Designing a nanobody against ribosomal silencing factor RsfS

The target is ribosomal silencing factor RsfS from Gammaproteobacteria: MQVEEIKSFINEKIDELKARDVLELDVSQKSSFTQCMLICSGNSKQHVRSIAKHVALEAKRSELEMVGIEGEDTGEWVLVDFGDVILHVMTDEQRDHYQIEKLWQ

The starting nanobody, numbered sequentially rather than by an antibody scheme: QVQLVETGGGLVQAGGSLRLSCAASGRTDNIAGWAWFRQAPGTEREFVALIIFIRLTYYADSVKGRFVISRDNDKNMAYLQMNSLKSEDTAIYYCGALGPDGGGFTIDYFDYPYWGQGTQVTVSS

This is the structural model for those sequences.
């Protein structure tokens, strides 16, 4: 599946659960591990988990292969990895603390 | 609090390889990732590499393609595999842990509150 198709899928699924403040980073020239990162916010740890779980479950239904999911236990920062696109779902507090986009700007 | 211990330094010939280890103890349950910095005499501590979760890696330009950062989830350990070593790599190497109580995801050493004693790497030409 092409990067643009994966991005479109993720954007649709996170919007269905009201993810906030979506940021897209093209890291294809700055990273060897992925092409694109999507970062979004949830209102609570539970909301973060729900967004990430929804994306992961709908990806399985759509036969979109997922490399893995990490951080689900805490719900503060969950990473859903599709290889060429990586989704980060974070609480506002964790997003402000880590500011991960600065590494690949 | 997290305590960090670096090991694996030593003397190695140019072109050689060395593997550094970083062990964390204390409050390790919230470590999201690891970083390595280094400091040569007369210089400021500079960023080398970081790893977030399992495979999100970021490297200083000077080490790209030669160094590989990794982690062992079961042991609360991180590693820095250093290949094709050059005399310019001679430094004390320090690790940091990334999480709420450790350093943030940054290449700025001022943002890291805790440092170990470091491990000396010396590359002879």

All structures and binding effects here come from computation and would need experiments to confirm them.

Step 1. In the binder's CDR2 loop, Phe53 rests against target Glu70, Trp77 and Leu79, and Leu56 against target Phe33, Leu79 and Ile86. True or false: relative to the starting baseline, Phe53Asp with Leu56Arg would favor binding? Prediction: False; it would strongly disfavor binding. The variant cannot be placed reliably on the target, probably because two charges now face a mostly hydrophobic patch. The baseline stays.

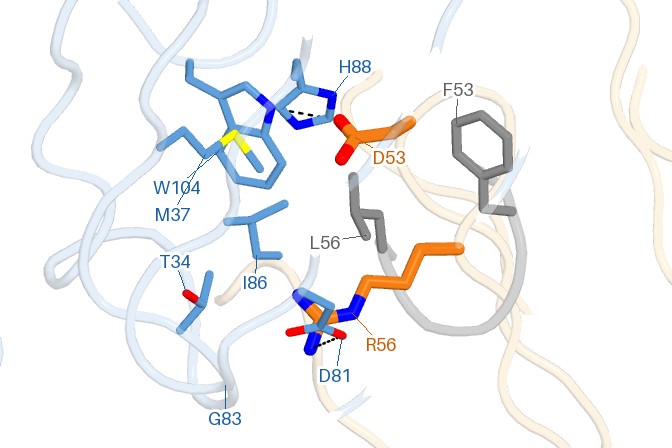
Phe53Asp and Leu56Arg near target Met37, Asp81 and Ile86, with old side chains gray, new ones orange and target residues blue. These views use one predicted model apiece and draw its polar contacts as dashes; some don't hold up in repeat predictions, and the text doesn't count them.

Step 2. Binder Asn30, in CDR1, has no steady partner, while Ile54, in CDR2, leans on target Glu70. Is the Asn30Arg, Ile54Thr variant worse at binding than the baseline? Prediction: No, it's better. Arg30 forms a salt bridge with target Glu76, and Thr54 hydrogen-bonds to Glu70 through backbone and side chain. Both give an acidic residue a polar partner, so either could explain the gain. This variant becomes the baseline.

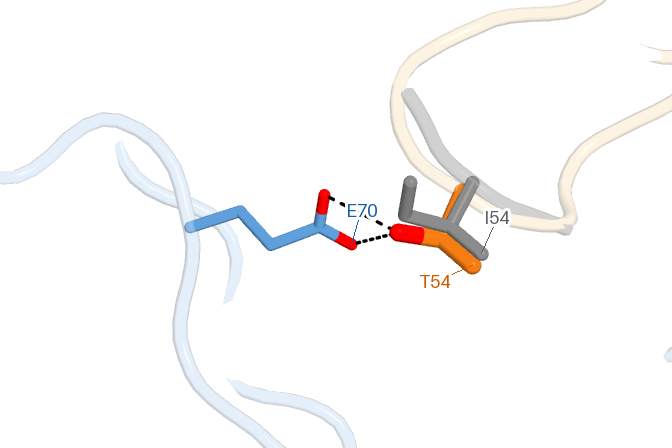
Ile54Thr beside target Glu70.

Step 3. Binder Phe53 lies against target Glu70, Trp77 and Leu79, and the backbone of Gly99, in CDR3, hydrogen-bonds to target His97. How does binding shift, if at all, with Phe53Ile and Gly99Ser? Prediction: It shifts sharply downward. The binder sits differently, with Ile53 keeping only Trp77 and Ser99 grazing target Leu103. Isoleucine may be a poor substitute for a broad ring, though serine could share the blame. Neither is kept.

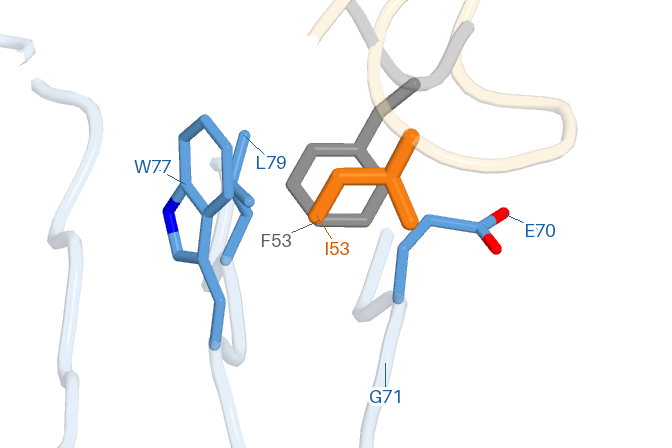
Phe53Ile with target Glu70, Trp77 and Leu79.

Step 4. Binder Arg55 forms a salt bridge with target Asp81 and hydrogen-bonds to the backbone of target Phe33 and Gly83; its neighbor Leu56 meets target Phe33, Leu79 and Ile86. True or false: Arg55Val with Leu56Gly would improve on the baseline's binding? Prediction: False; it would greatly weaken binding. No dependable bound arrangement emerges. Valine cannot supply arginine's polar bonds and glycine has no side chain to bury, so either loss could matter. Both mutations are dropped.

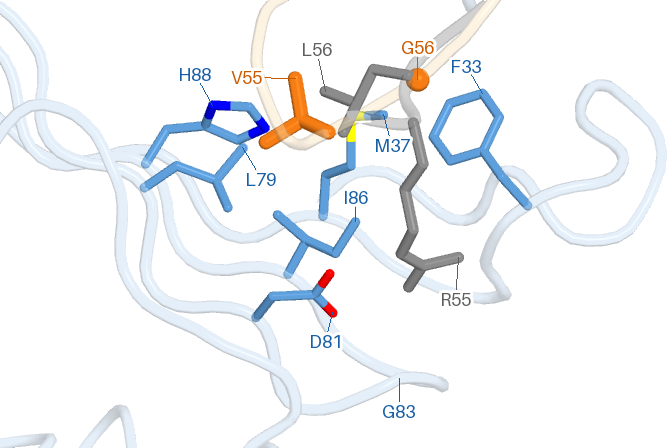
Arg55Val and Leu56Gly laid onto the earlier design's pose, near target Phe33, Leu79, Asp81 and Ile86.

Step 5. Binder Asp101, in CDR3, makes no lasting contact with the target. Is the Asp101Gly variant worse at binding than the baseline? Prediction: No, they're comparable. Gly101 finds no partner either, and binder Gly99 loses its backbone hydrogen bond to target His97. The acidic side chain seems to contribute little, and the baseline is unchanged.

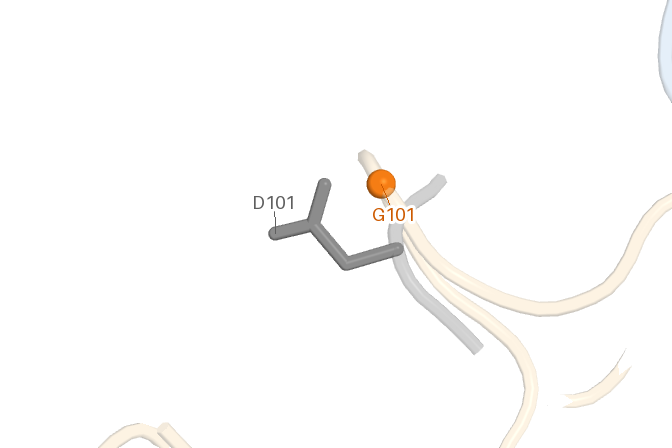
Asp101Gly, with no target residue close enough to draw.

Step 6. Binder Phe105, in CDR3, nestles against target Tyr98, Ile100 and Leu103. Can you tell how binding shifts, if at all, with Phe105Tyr? Prediction: It doesn't shift appreciably. Tyr105 only brushes Tyr98, while binder Ile107 gains contact with Leu103, perhaps offsetting the lost packing. The baseline keeps phenylalanine.

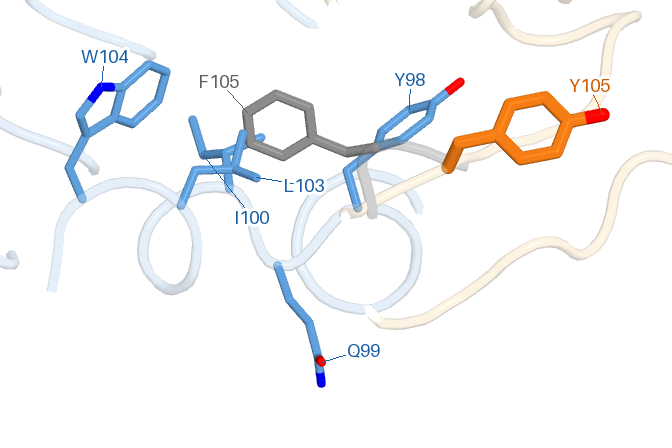
Phe105Tyr near target Tyr98, Ile100 and Leu103.

Step 7. Phe105Arg replaces that same ring, lying against target Tyr98, Ile100 and Leu103, with a flexible, charged side chain. True or false: relative to the baseline, this would favor binding? Prediction: True. Arg105 makes only glancing contact with target His97, but binder Leu98 now packs against target Tyr98. The loop may settle more favorably, although these contacts do not fully explain the gain. Arg105 joins the baseline.

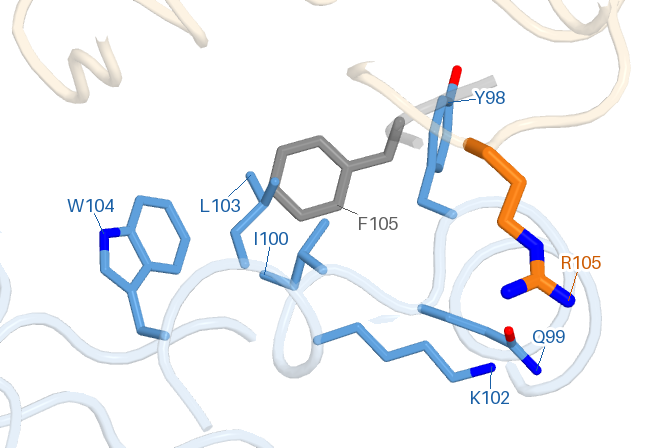
Phe105Arg near target Tyr98, Ile100, Lys102 and Leu103.

Step 8. Binder Ile52, in CDR2, presses on target Trp77. Is the Ile52Leu variant worse at binding than the baseline? Prediction: Yes, far worse. The binder no longer has a well-defined position on the target. Leucine matches isoleucine in size and greasiness but branches one carbon farther out, which suggests that exact shape matters here. Ile52 stays.

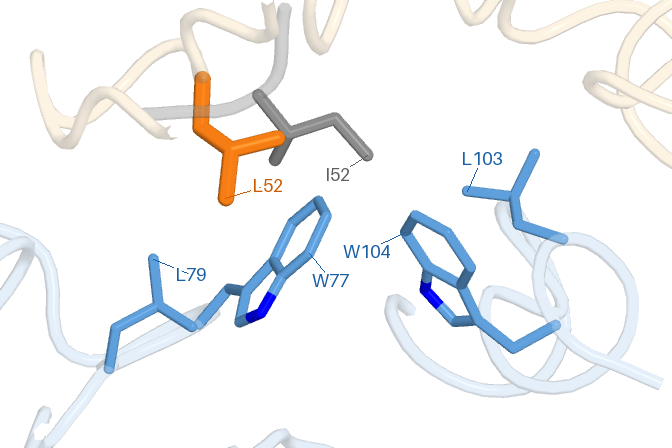
Ile52Leu with target Trp77, Leu79, Leu103 and Trp104.

Step 9. Binder Leu56 sits among target Phe33, Leu79 and Ile86. Which way does binding move, if at all, with Leu56Glu? Prediction: It moves steeply downward. The modelled complex becomes unreliable, most likely because burying a carboxylate among nonpolar side chains strips away its water and offers nothing in return. The baseline retains leucine.

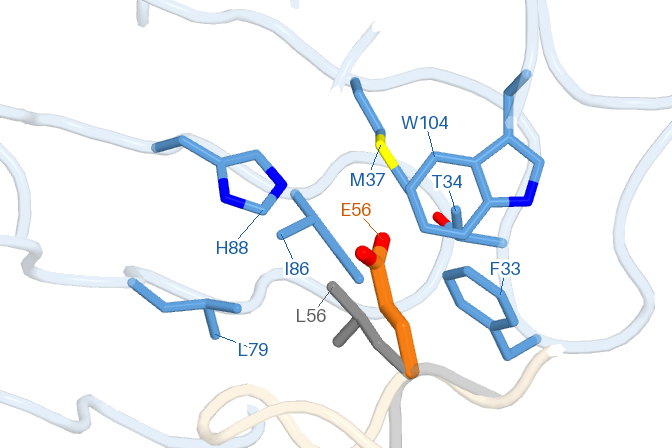
Leu56Glu laid onto the earlier design's pose, near target Phe33, Leu79 and Ile86.

Step 10. Binder Leu98 packs against target Tyr98, and the backbone of Gly99 hydrogen-bonds to target His97 and Tyr98. True or false: Leu98Val with Gly99Met would bind better than the baseline? Prediction: False; it would bind much worse. Val98 touches target Trp77 and Tyr98, and Met99 keeps only the Tyr98 bond. The binder also shifts: its Leu56 trades target Leu79 for Met37 and Trp104, its Tyr58 reaches target Lys30, and its Arg55 loses hold of the target backbone. This disturbance of CDR2 may explain the drop, and the pair is discarded.

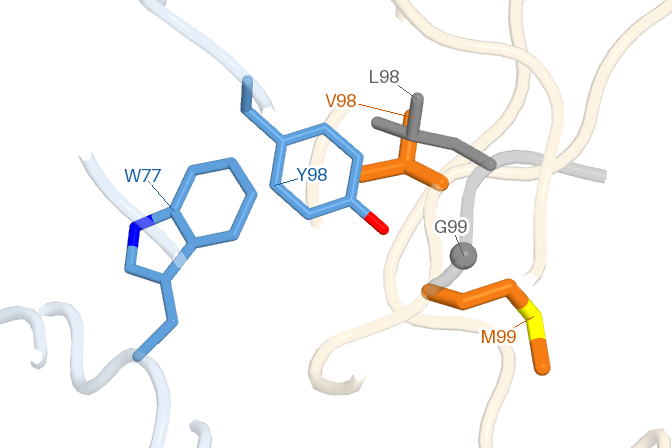
Leu98Val and Gly99Met beside target Trp77 and Tyr98.

Step 11. Binder Gly99 bonds through its backbone to target His97 and Tyr98, while Ile107 just skims target Leu103. Is the Gly99Lys, Ile107Thr variant worse at binding than the baseline? Prediction: No, it's better. Both positions keep those contacts, and new ones appear elsewhere: binder Leu50 meets target Leu103, binder Pro100 meets target Gln94, and the backbone of binder Gly104 hydrogen-bonds to His97. The benefit may come from a better-seated CDR3, though neither mutation can be credited alone. Both enter the baseline.

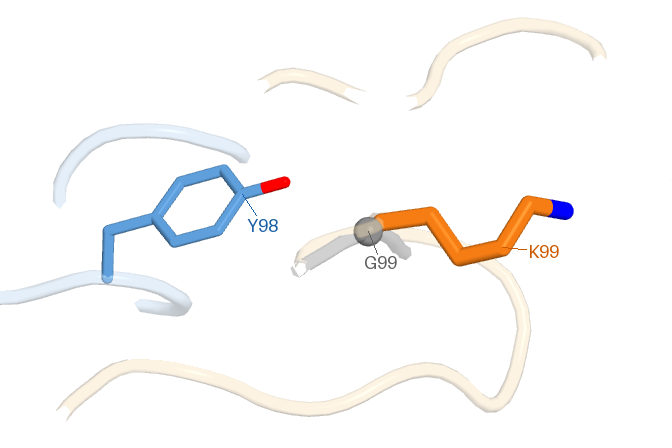
Gly99Lys beside target Tyr98.

Step 12. Binder Phe53 still covers target Glu70, Trp77 and Leu79. How does binding shift, if at all, with Phe53Asp alone? Prediction: It shifts far downward. No convincing placement is found, so this half of the step 1 pair is damaging by itself. Aspartate removes the aromatic surface and probably repels Glu70 too. The baseline stands.

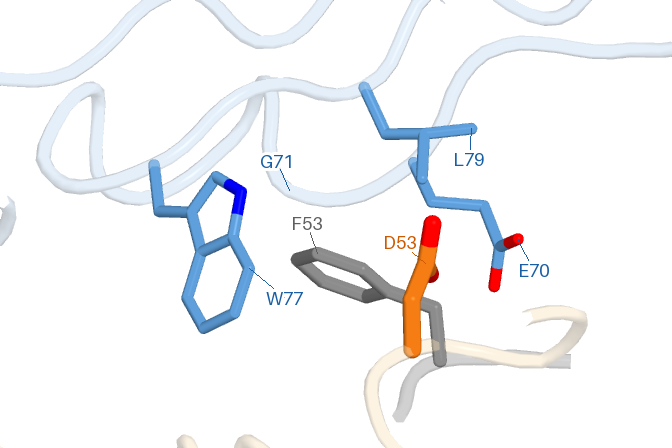
Phe53Asp laid onto the earlier design's pose, near target Glu70, Trp77 and Leu79.

Step 13. Binder Tyr58, in CDR2, rests on target Leu103, and Pro100, in CDR3, on target Gln94. True or false: relative to the baseline, Tyr58Leu with Pro100Gln would favor binding? Prediction: False; it would disfavor binding. Yet Leu58 touches target Leu103 and Trp104, Gln100 hydrogen-bonds to target Thr74 and through its backbone to Gln94, and binder Leu56 adds target Met37 and Trp104. These contacts do not explain the decline; losing proline's rigidity or tyrosine's ring might. Neither mutation is kept.

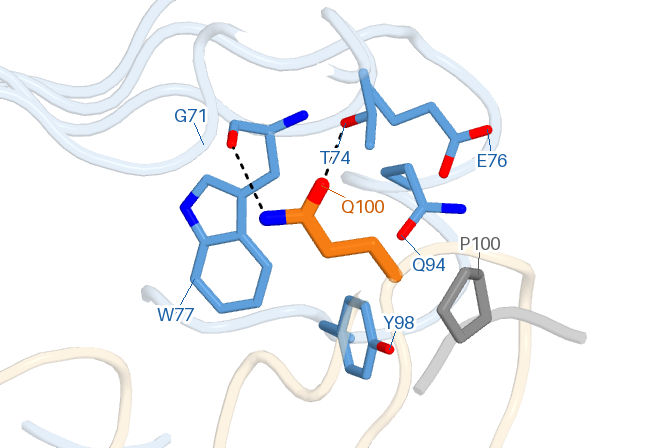
Pro100Gln near target Thr74, Gln94 and Tyr98, with the old binder laid onto the new pose.

Step 14. Binder Phe53 contacts target Glu70, Trp77 and Leu79, and the backbone of Gly104 bonds to target His97. Is the Phe53Leu, Gly104Glu variant worse at binding than the baseline? Prediction: Yes, much worse. Where the binder sits becomes uncertain. Leucine may fail to replace the flat ring, or glutamate may distort the CDR3 turn; this step cannot separate the two. The baseline holds.

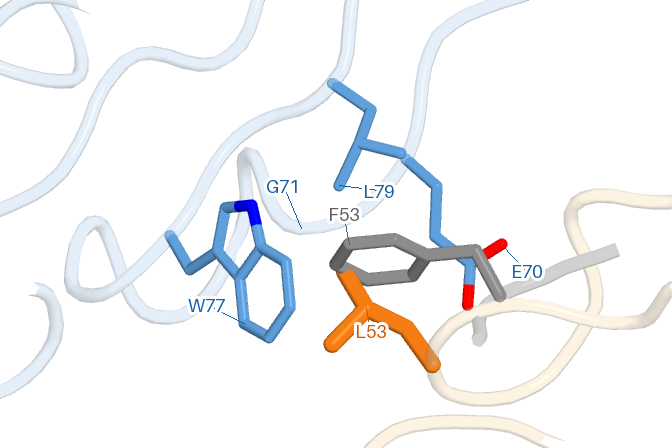
Phe53Leu with target Glu70, Trp77 and Leu79.

Step 15. Binder Thr54 hydrogen-bonds to target Glu70, while Thr57, also in CDR2, lightly touches target Phe33 and Trp104. Can you tell how binding shifts, if at all, with Thr54Tyr and Thr57Asn? Prediction: It shifts downward. Tyr54 merely grazes Glu70, and Asn57 has only faint contact with target Ser32, Phe33 and Trp104. The lost hydrogen bonds are a plausible cause, though Asn57 may contribute. Both threonines stay.

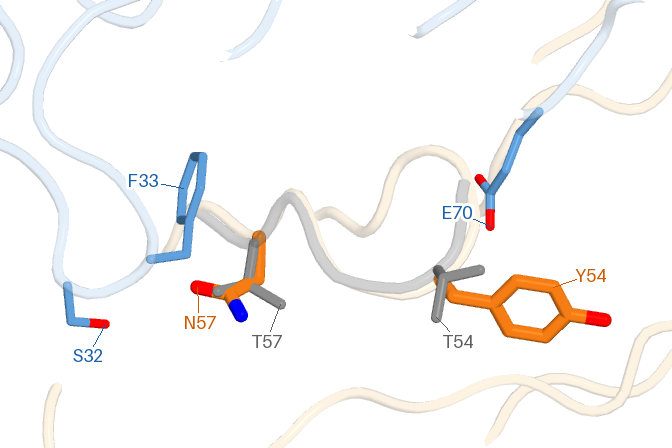
Thr54Tyr and Thr57Asn with target Ser32, Phe33 and Glu70.

Step 16. Binder Tyr58 lies against target Leu103, and Gly104 makes its backbone hydrogen bond to target His97. True or false: Tyr58Leu with Gly104Thr would improve on the baseline's binding? Prediction: False; it would weaken binding. Leu58 still reaches Leu103, but Thr104 has no steady contact. The loop may need glycine's flexibility, although Tyr58Leu, shared with step 13, could also be responsible. The pair is dropped.

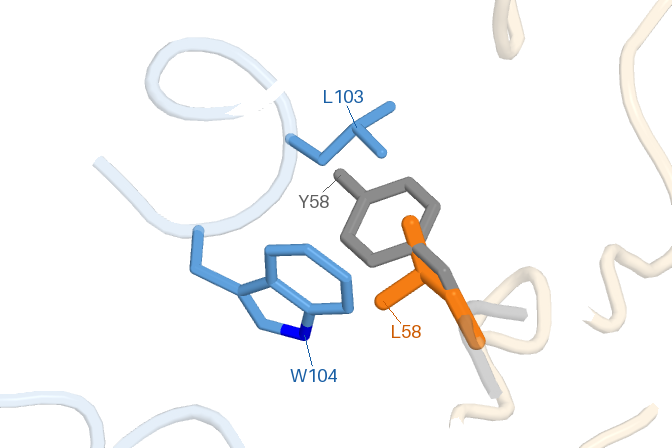
Tyr58Leu beside target Leu103 and Trp104.

The best design is the baseline from step 11, carrying Asn30Arg, Ile54Thr, Gly99Lys, Phe105Arg and Ile107Thr. It is predicted to bind far better than the start, with a confidently modelled interface.

Its sequence: QVQLVETGGGLVQAGGSLRLSCAASGRTDRIAGWAWFRQAPGTEREFVALIIFTRLTYYADSVKGRFVISRDNDKNMAYLQMNSLKSEDTAIYYCGALKPDGGGRTTDYFDYPYWGQGTQVTVSS

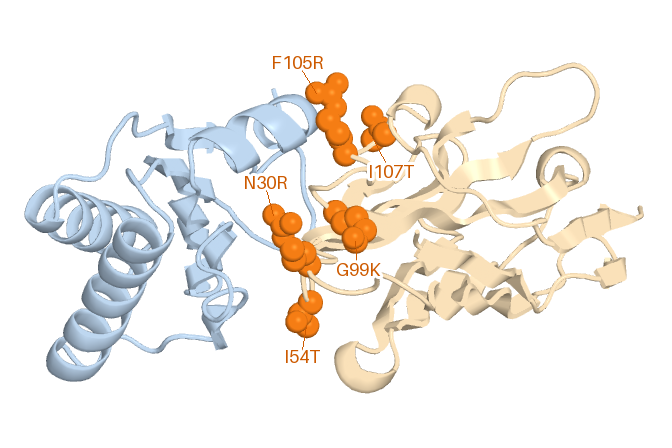
The whole final complex, with the target pale blue, the binder pale orange and side chains that differ from the start as orange spheres.

For this target, the predictions favor a closely fitted hydrophobic CDR2: beta-branched Ile52 on target Trp77, aromatic Phe53 across target Glu70, Trp77 and Leu79, and nonpolar Leu56 against target Phe33, Leu79 and Ile86. Around this core they favor polar partners for the target's acidic residues, with binder Arg30 facing Glu76, a small hydroxyl-bearing Thr54 facing Glu70, and Arg55 facing Asp81.

In CDR3, the favored design lays binder Leu98 on target Tyr98 and binder Pro100 on target Gln94, while the backbones of its Lys99 and Gly104 bond to target His97. Arginine is preferred to phenylalanine or tyrosine at binder position 105, where it ends up against His97 and hydrogen-bonded to that residue's backbone. Binder Leu50, Tyr58 and Thr106 gather around target Leu103.

The predictions argue against acidic residues at binder positions 53 and 56, and against even the conservative swap to leucine at 52. Less certainly, since the evidence comes from paired mutations, they discourage aliphatic replacements for the binder's Phe53 or Tyr58, a bulky ring at 54, and giving up Arg55 or Gly104.